The trouble with this site is that grease and charge sit side by side. The target is alpha-copaene synthase, a plant enzyme of the terpene synthase family, and the surface in question is mostly helical: broad hydrophobic patches broken up by acids, bases and polar side chains. A small binder has to cover the first without stranding the second. Every structure described here is a model, and each effect on binding is a computational call, resting on how a structure prediction model scored the interface; nothing was measured.

Target sequence: MKELVRYYFAEAKWRHEKHKPTTEEYIRVATMSCGYTSLIIISFLGMGNVATKEAFDWVLSQPDMVSASLIICRLTDDIVGHEFERKREHIPSSIECYTEEHNVSKRDAMYEFNNRIQGAWKDMNEGFLKPTKIPVPLLYRIFNFTRVIEVMYSKGDWYTHVGPEMQSFIKQLLIDPIPIP

Starting binder, a 72-residue helical minibinder: MSELIEVFKGMDPEEAIEVLLLLIIFMLMRGGISKEEAEKLKDLLKEAMKKNGVDSKEIIDYLQELIDEMSQ

Co-folded model of the target and the binder:
């Protein structure tokens, strides 16, 4: 949690000072400030004896699979927020950093970031190559959460419908399931 | 929403509930949902935990701490 606060402070400082970081500087800070590593740790705590100390140490070492998940989740959020025309208040994004740094169009930046997401999925899949450092069920928790984030954001209107749609979804799936053939 | 259903078909109720809790936490951190909406979703998932015999206390506690911190 203390490292998470440090990354949030860095983002707030950038906004106050109107600092224009490089794209790679922005992405590094933004992926860490979303607290994603903490979410993986908490997910592992729910796995009981499958999640050994070695598994937690592995996550904290920032392996390629964890880094790939961070990239997918953060860049997907940045792309969807841009396509949704930033209905929330204006906030600098990796797209803006990239276009200013390289003097290219926003369409070019979105193309580049989609390519980075595709590359990150390859890194994610490579994390399953045997022998694995930690038990495969733990790797699936990282993989499945990343898939859910990508699917949830791909609709583009999640900002306006998340609450009511999510409530209905939870009821249908887990409380009062509707029979599905 | 049907694409989301397909993703969850491969999960048992315990994993589905935990992934949904993590998603709520992620969206709350990103400012994508309000504290009030997060509370409603949390309560609904607690009902789902009871219905399905699932205990995800660690993730529930973390979500509650986050909601409490954002209220200060």

On the target, L39, I42, F145, V148, F169, I170 and L174 supply much of the grease, while R141, N144, D77 and K155 supply polarity. The binder's second helix ran through the middle of this surface, flanked by its first and third helices. Mutations were tried in pairs, each pair on the running best, which I'll call the template.

The first candidate carried V19Q and I25M, both on helix 2. With these mutations, the overall complex was predicted to be much more tightly bound, and it became the template. The binder's V19 had rested on the target's F145 and V148; Q19 kept F145, reached N144 and hydrogen-bonded to the backbone of R141. M25 kept L39 and added I42. A polar side chain probably suits the mixed surface near R141, though the pair can't be separated.

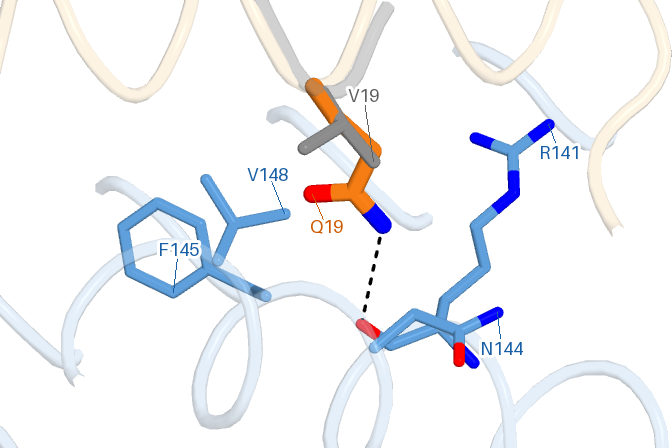
Close-up of V19Q, with the old side chain in gray, the new one in orange and target residues R141, N144, F145 and V148 in blue. Each close-up shows one of several predicted models, with close polar atoms joined by dashes; the text counts only contacts that most of the models share.

Next came F8Y on helix 1 with L44I on helix 3. Tagged F8Y and L44I, the binder was now expected to bind the target less readily, so the template stood. Y8 kept F8's contacts with the target's V148, F169 and L173, and I44 kept Q167 and K171 while adding I170. The losses lay elsewhere: the binder's L4 left F169, Q19 left N144 and R30 left D77. One possible cost is the tyrosine's hydroxyl in greasy surroundings.

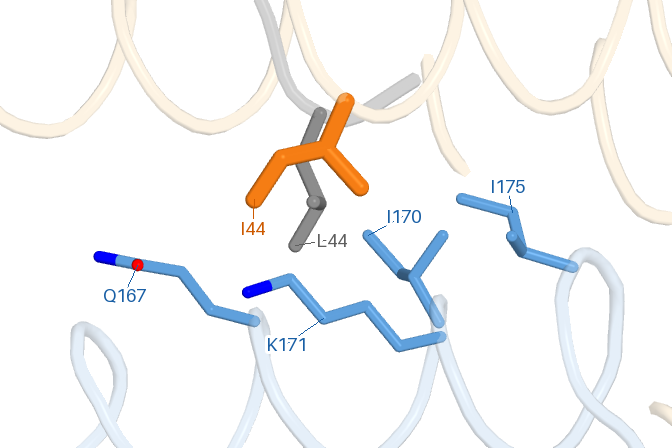
Close-up of L44I, with target residues Q167, I170, K171 and I175.

The following candidate paired F8L with L22I, on helices 1 and 2. Taken alone, this variant was predicted to bind about as tightly as the running best, and the template was kept. L8 held only F169, giving up V148 and L173, whereas I22 kept all of L22's partners on the target: L39, I42, S43 and F145. Isoleucine is about leucine's size and just as greasy, which may be why that pocket stayed filled.

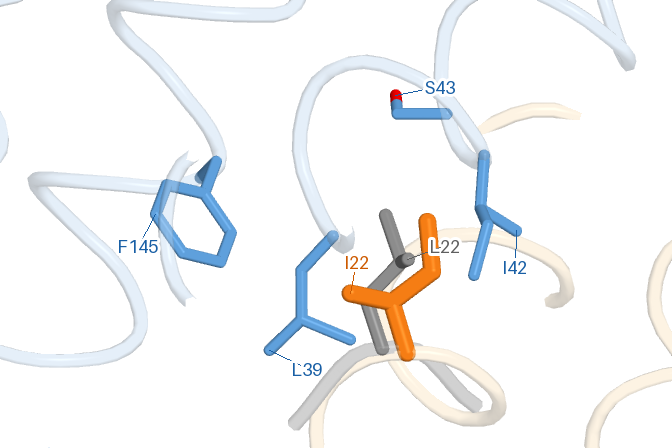
Close-up of L22I, with target residues L39, I42, S43 and F145.

L44Q and L45Y, neighbors on helix 3, were tried together. Predicted binding with L44Q and L45Y worsened, and the template was unchanged. Q44 stayed on the target's Q167 and swapped K171 for I170, but Y45 lost L45's contact with I170 and found no lasting replacement. The whole binder also settled differently, so the blame can't be pinned on either mutation; the bulkier tyrosine may simply not have fitted.

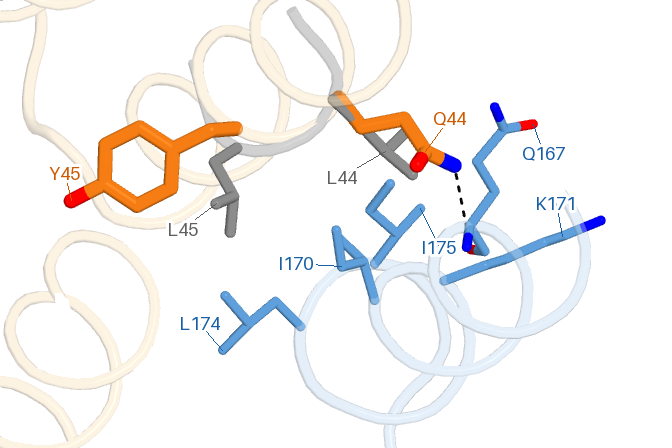
Close-up of L44Q and L45Y, with target residues Q167, I170, K171, L174 and I175.

Then L22A on helix 2 was joined by E47S on helix 3. With L22A and E47S, the overall complex was modelled as far more loosely bound, and the template remained. A22 touched only F145 on the target, having lost L39, I42 and S43, while S47 merely grazed I175, where E47 had rested. Alanine is probably too small to fill the space leucine occupied, although E47S may have contributed.

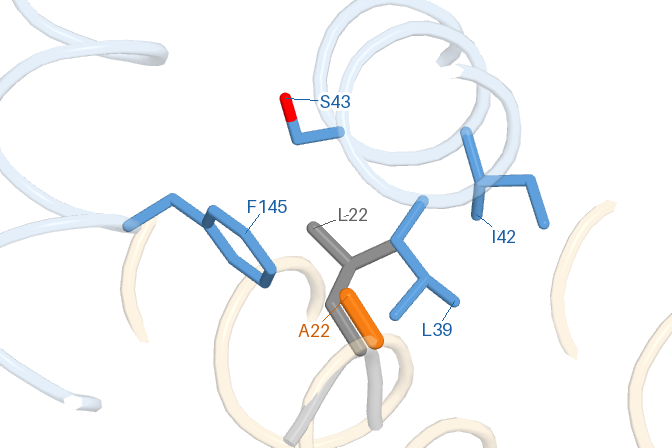
Close-up of L22A, with target residues L39, I42, S43 and F145.

The next pair was I5Q on helix 1 and E18T on helix 2. Tagged I5Q and E18T, the binder was now predicted to bind the target more readily, and this candidate became the template. Q5 still lay against the target's F169. T18 gave up E18's salt bridge with R141 and settled on S43, but the binder's E14 formed a salt bridge with R141, and Q19 gained a hydrogen bond to the backbone of F145. With R141's charge still answered, losing E18 perhaps cost little.

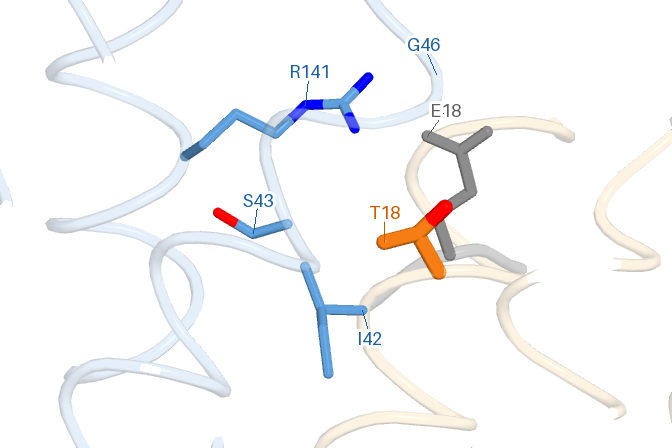
Close-up of E18T, with target residues I42, S43, G46 and R141.

M11Y, in the loop after helix 1, was combined with E14P at the start of helix 2. Taken alone, the M11Y and E14P variant was expected to bind about as tightly as the running best, so the template stayed. Y11 kept N144, hydrogen-bonded to it and added V148. P14 lost both the salt bridge with the target's R141 and the contact with G46. The gain at 11 may have offset the loss at 14.

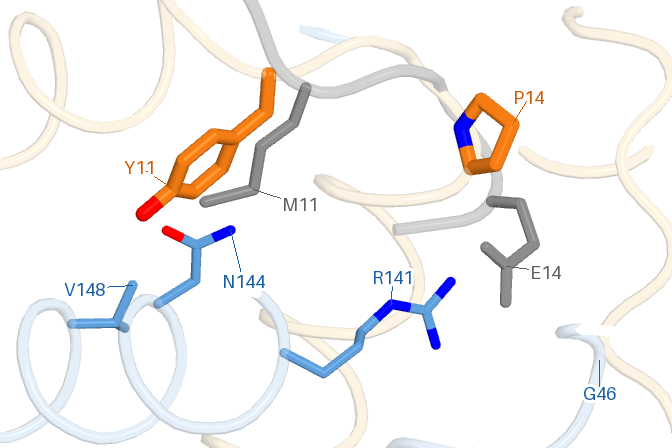
Close-up of M11Y and E14P, with target residues G46, R141, N144 and V148.

F8W and L44F put larger aromatics on helices 1 and 3. Predicted binding with F8W and L44F worsened sharply, and the template held its place. W8 kept V148 and L173 on the target and picked up L174, but lost F169; F44 kept Q167 and I170 but lost K171 and I175. The binder's Q19 also dropped its hydrogen bond to the backbone of F145. The extra bulk may have been hard to accommodate.

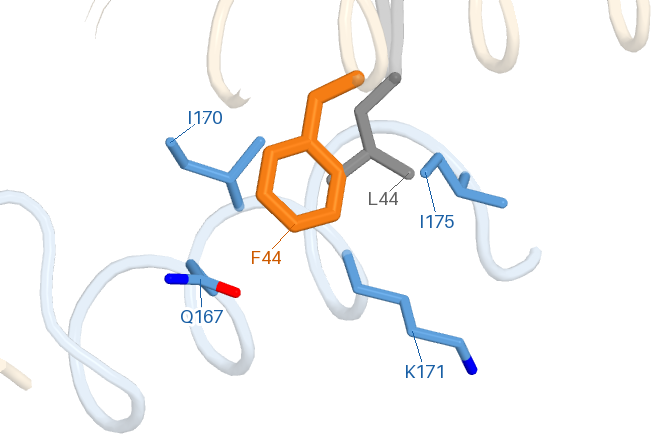
Close-up of L44F, with target residues Q167, I170, K171 and I175.

E3V and L4I, adjacent on helix 1, followed. With E3V and L4I, the overall complex was computed to be about as tightly bound, and the template was retained. E3 had only skimmed V151 and S154; V3 rested on the target's K155. I4 kept F169, lost V151 and reached M152, K155 and W158. One greasy side chain replaced another at position 4, which probably explains the small effect there.

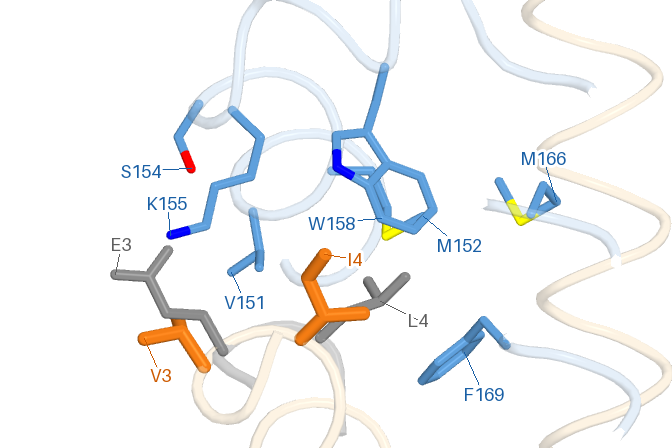
Close-up of L4I and E3V, with target residues V151, M152, S154, K155, W158, M166 and F169.

The next candidate held M11D in the loop and M27F on helix 2. Tagged M11D and M27F, the binder was now predicted to bind the target far less readily, leaving the template as it was. D11 lost M11's contact with N144, and F27 lost M27's contact with V162; neither found a dependable new partner on the target. The binder shifted as a whole, so the contacts don't show which mutation did the harm.

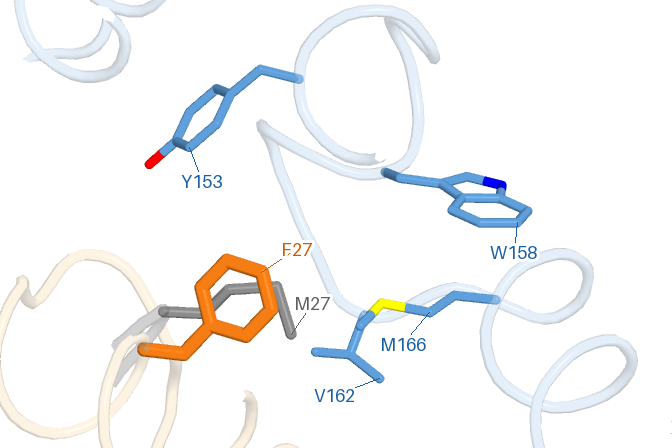
Close-up of M27F, with target residues Y153, W158, V162 and M166.

L20Y and L22N came next, both on helix 2. Taken alone, this variant was expected to bind far less tightly than the running best, and the template was kept. Y20 traded the target's F169 for M166 and I170. N22 kept L39 and hydrogen-bonded to its backbone, but lost I42, S43 and F145. A polar amide probably pays poorly for lost grease there, though the pair leaves Y20's share open.

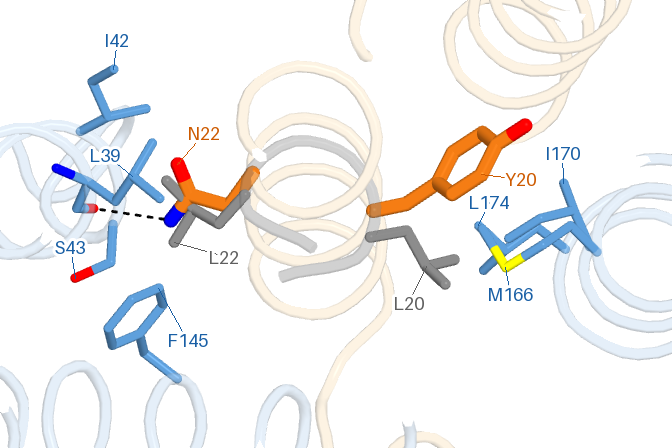
Close-up of L22N and L20Y, with target residues L39, I42, S43, F145, M166, I170 and L174.

M1P, at the binder's first residue, was paired with M29S near the end of helix 2. Predicted binding with M1P and M29S held, and the template went on unchanged. P1 lost M1's contact with the target's E165, and S29 lost M29's contacts with C34, G35 and L39. Both new side chains were left without a settled partner, so the old contacts were perhaps worth little.

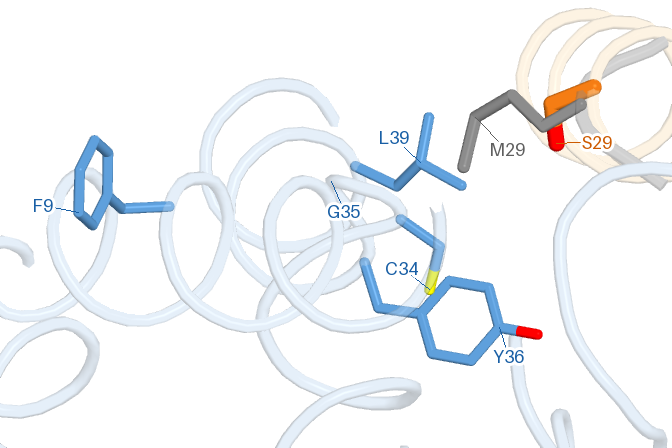
Close-up of M29S, with target residues F9, C34, G35, Y36 and L39.

P13A, at the start of helix 2, was combined with K51R on helix 3. With P13A and K51R, the overall complex was predicted to be about as tightly bound, so the template stood. A13, like P13, only brushed the target's L174. R51 exchanged K51's contact with I175 for a hydrogen bond to that residue's backbone and a salt bridge with D176. Why these additions brought no predicted gain isn't clear from the contacts.

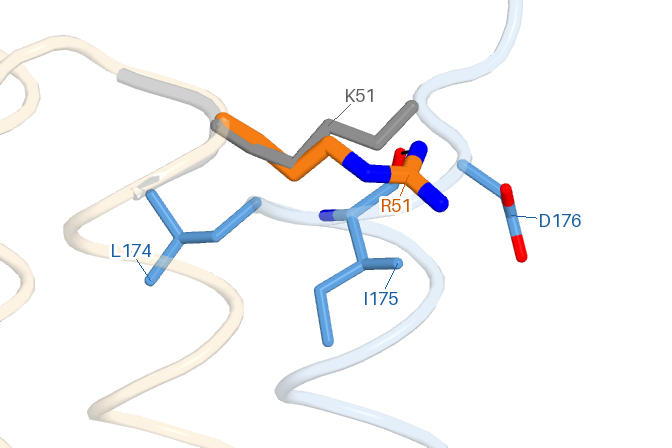
Close-up of K51R, with target residues L174, I175 and D176.

F26H on helix 2 and Y62A on helix 4 were tested together. Tagged F26H and Y62A, the binder was now predicted to bind the target more readily, and this pair was carried forward in a new template. H26 stayed against the target's Y36, I149 and Y153 and gained a hydrogen bond to Y153, while giving up L39, C73 and D77. A62 kept I42 but lost V5. Histidine, both aromatic and polar, plausibly suits a site lined with tyrosines.

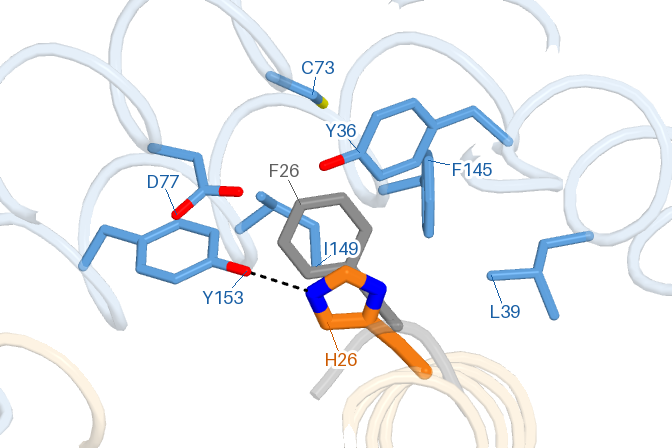
Close-up of F26H, with target residues Y36, L39, C73, D77, F145, I149 and Y153.

E15A and L22M, again on helix 2, made up the next candidate. Taken alone, the E15A and L22M variant was expected to bind far less tightly than the running best, and the template survived. A15 lost the salt bridge with the target's R141 and the hydrogen bond to N144. M22 kept L39, S43 and F145 but lost I42. Alanine can't answer the arginine's charge, a likely part of the cost, though M22 may share it.

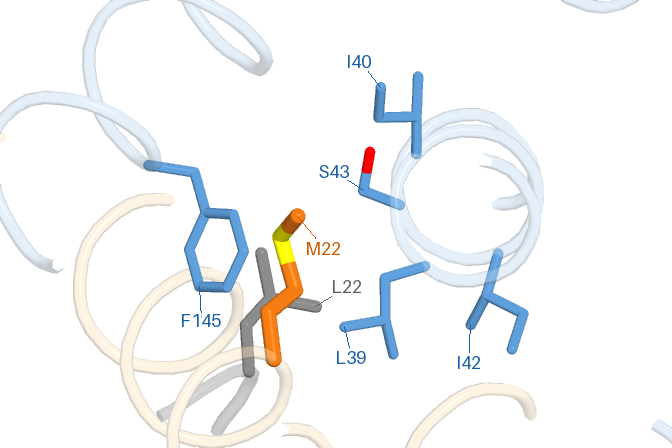
Close-up of L22M, with target residues L39, I40, I42, S43 and F145.

L4V on helix 1 then joined L20M on helix 2. Predicted binding with L4V and L20M held, and the template didn't change. V4 kept V151 on the target and swapped F169 for M152 and W158. M20 kept F169 and I170 and added M166 and L174, while the binder's F8, I17 and L23 each lost a contact. Both mutations kept greasy side chains on greasy ground, which may be why little changed.

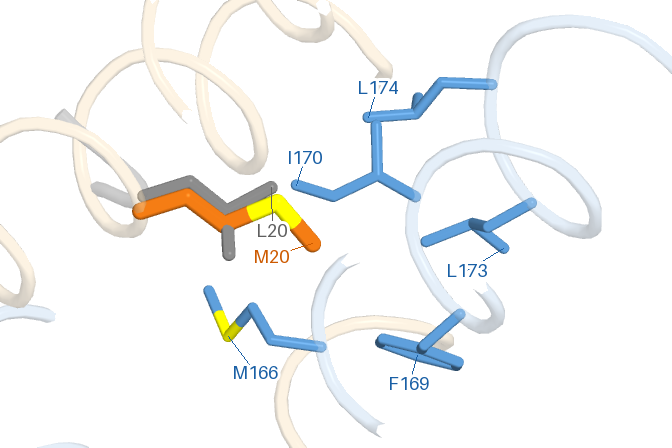
Close-up of L20M, with target residues M166, F169, I170, L173 and L174.

L20Y returned, this time with L41Q on helix 3. With L20Y and L41Q, the overall complex was predicted to be more tightly bound, and this candidate became the template. Y20 kept the target's I170 and traded F169 for M166. Q41 kept Q167, lost M166 and hydrogen-bonded to the backbone of V162. That new polar contact may have helped, but the two mutations weren't separated.

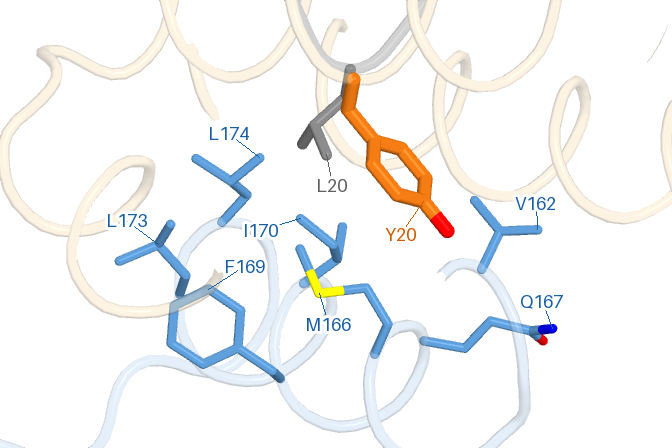
Close-up of L20Y, with target residues V162, M166, Q167, F169, I170, L173 and L174.

That last candidate was the best overall, predicted to bind far better than the starting design, with a confidently modelled interface. It carried V19Q, I25M, I5Q, E18T, F26H, Y62A, L20Y and L41Q.

Best binder: MSELQEVFKGMDPEEAITQYLLLIMHMLMRGGISKEEAEKQKDLLKEAMKKNGVDSKEIIDALQELIDEMSQ

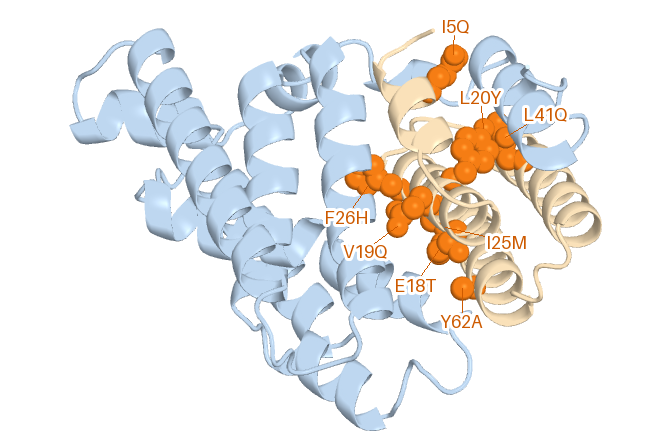
The whole complex, with the target in pale blue, the binder in pale orange and the side chains that differ from the start as orange spheres.

What this target wants, as far as the predictions go, is a greasy core with polar groups placed where the surface can answer them. Position 22 carried the center, and the predictions favored leucine or isoleucine against L39, I42, S43 and F145; alanine, asparagine and methionine all appeared in much weaker candidates, each with a partner mutation. Position 8 kept phenylalanine, with leucine tolerated, and position 44 kept leucine, while the pairs bringing isoleucine, glutamine or phenylalanine there all lost ground. Near R141 and N144, an acid at 15 and glutamine at 19 looked worth having, whereas E14 could be given up alongside M11Y. Histidine at 26 suited the tyrosines, and glutamine at 41 went with a gain. Tyrosine at 20 did well beside Q41 but badly beside N22, which hints that the asparagine did more of the damage. Positions 1, 3, 13, 29 and 51 were forgiving in the pairs tried. The things to avoid were undersized or polar side chains at 22, oversized aromatics at 8 and 44, and the loss of E15's charge, all with the caution that paired mutations share their credit and their blame.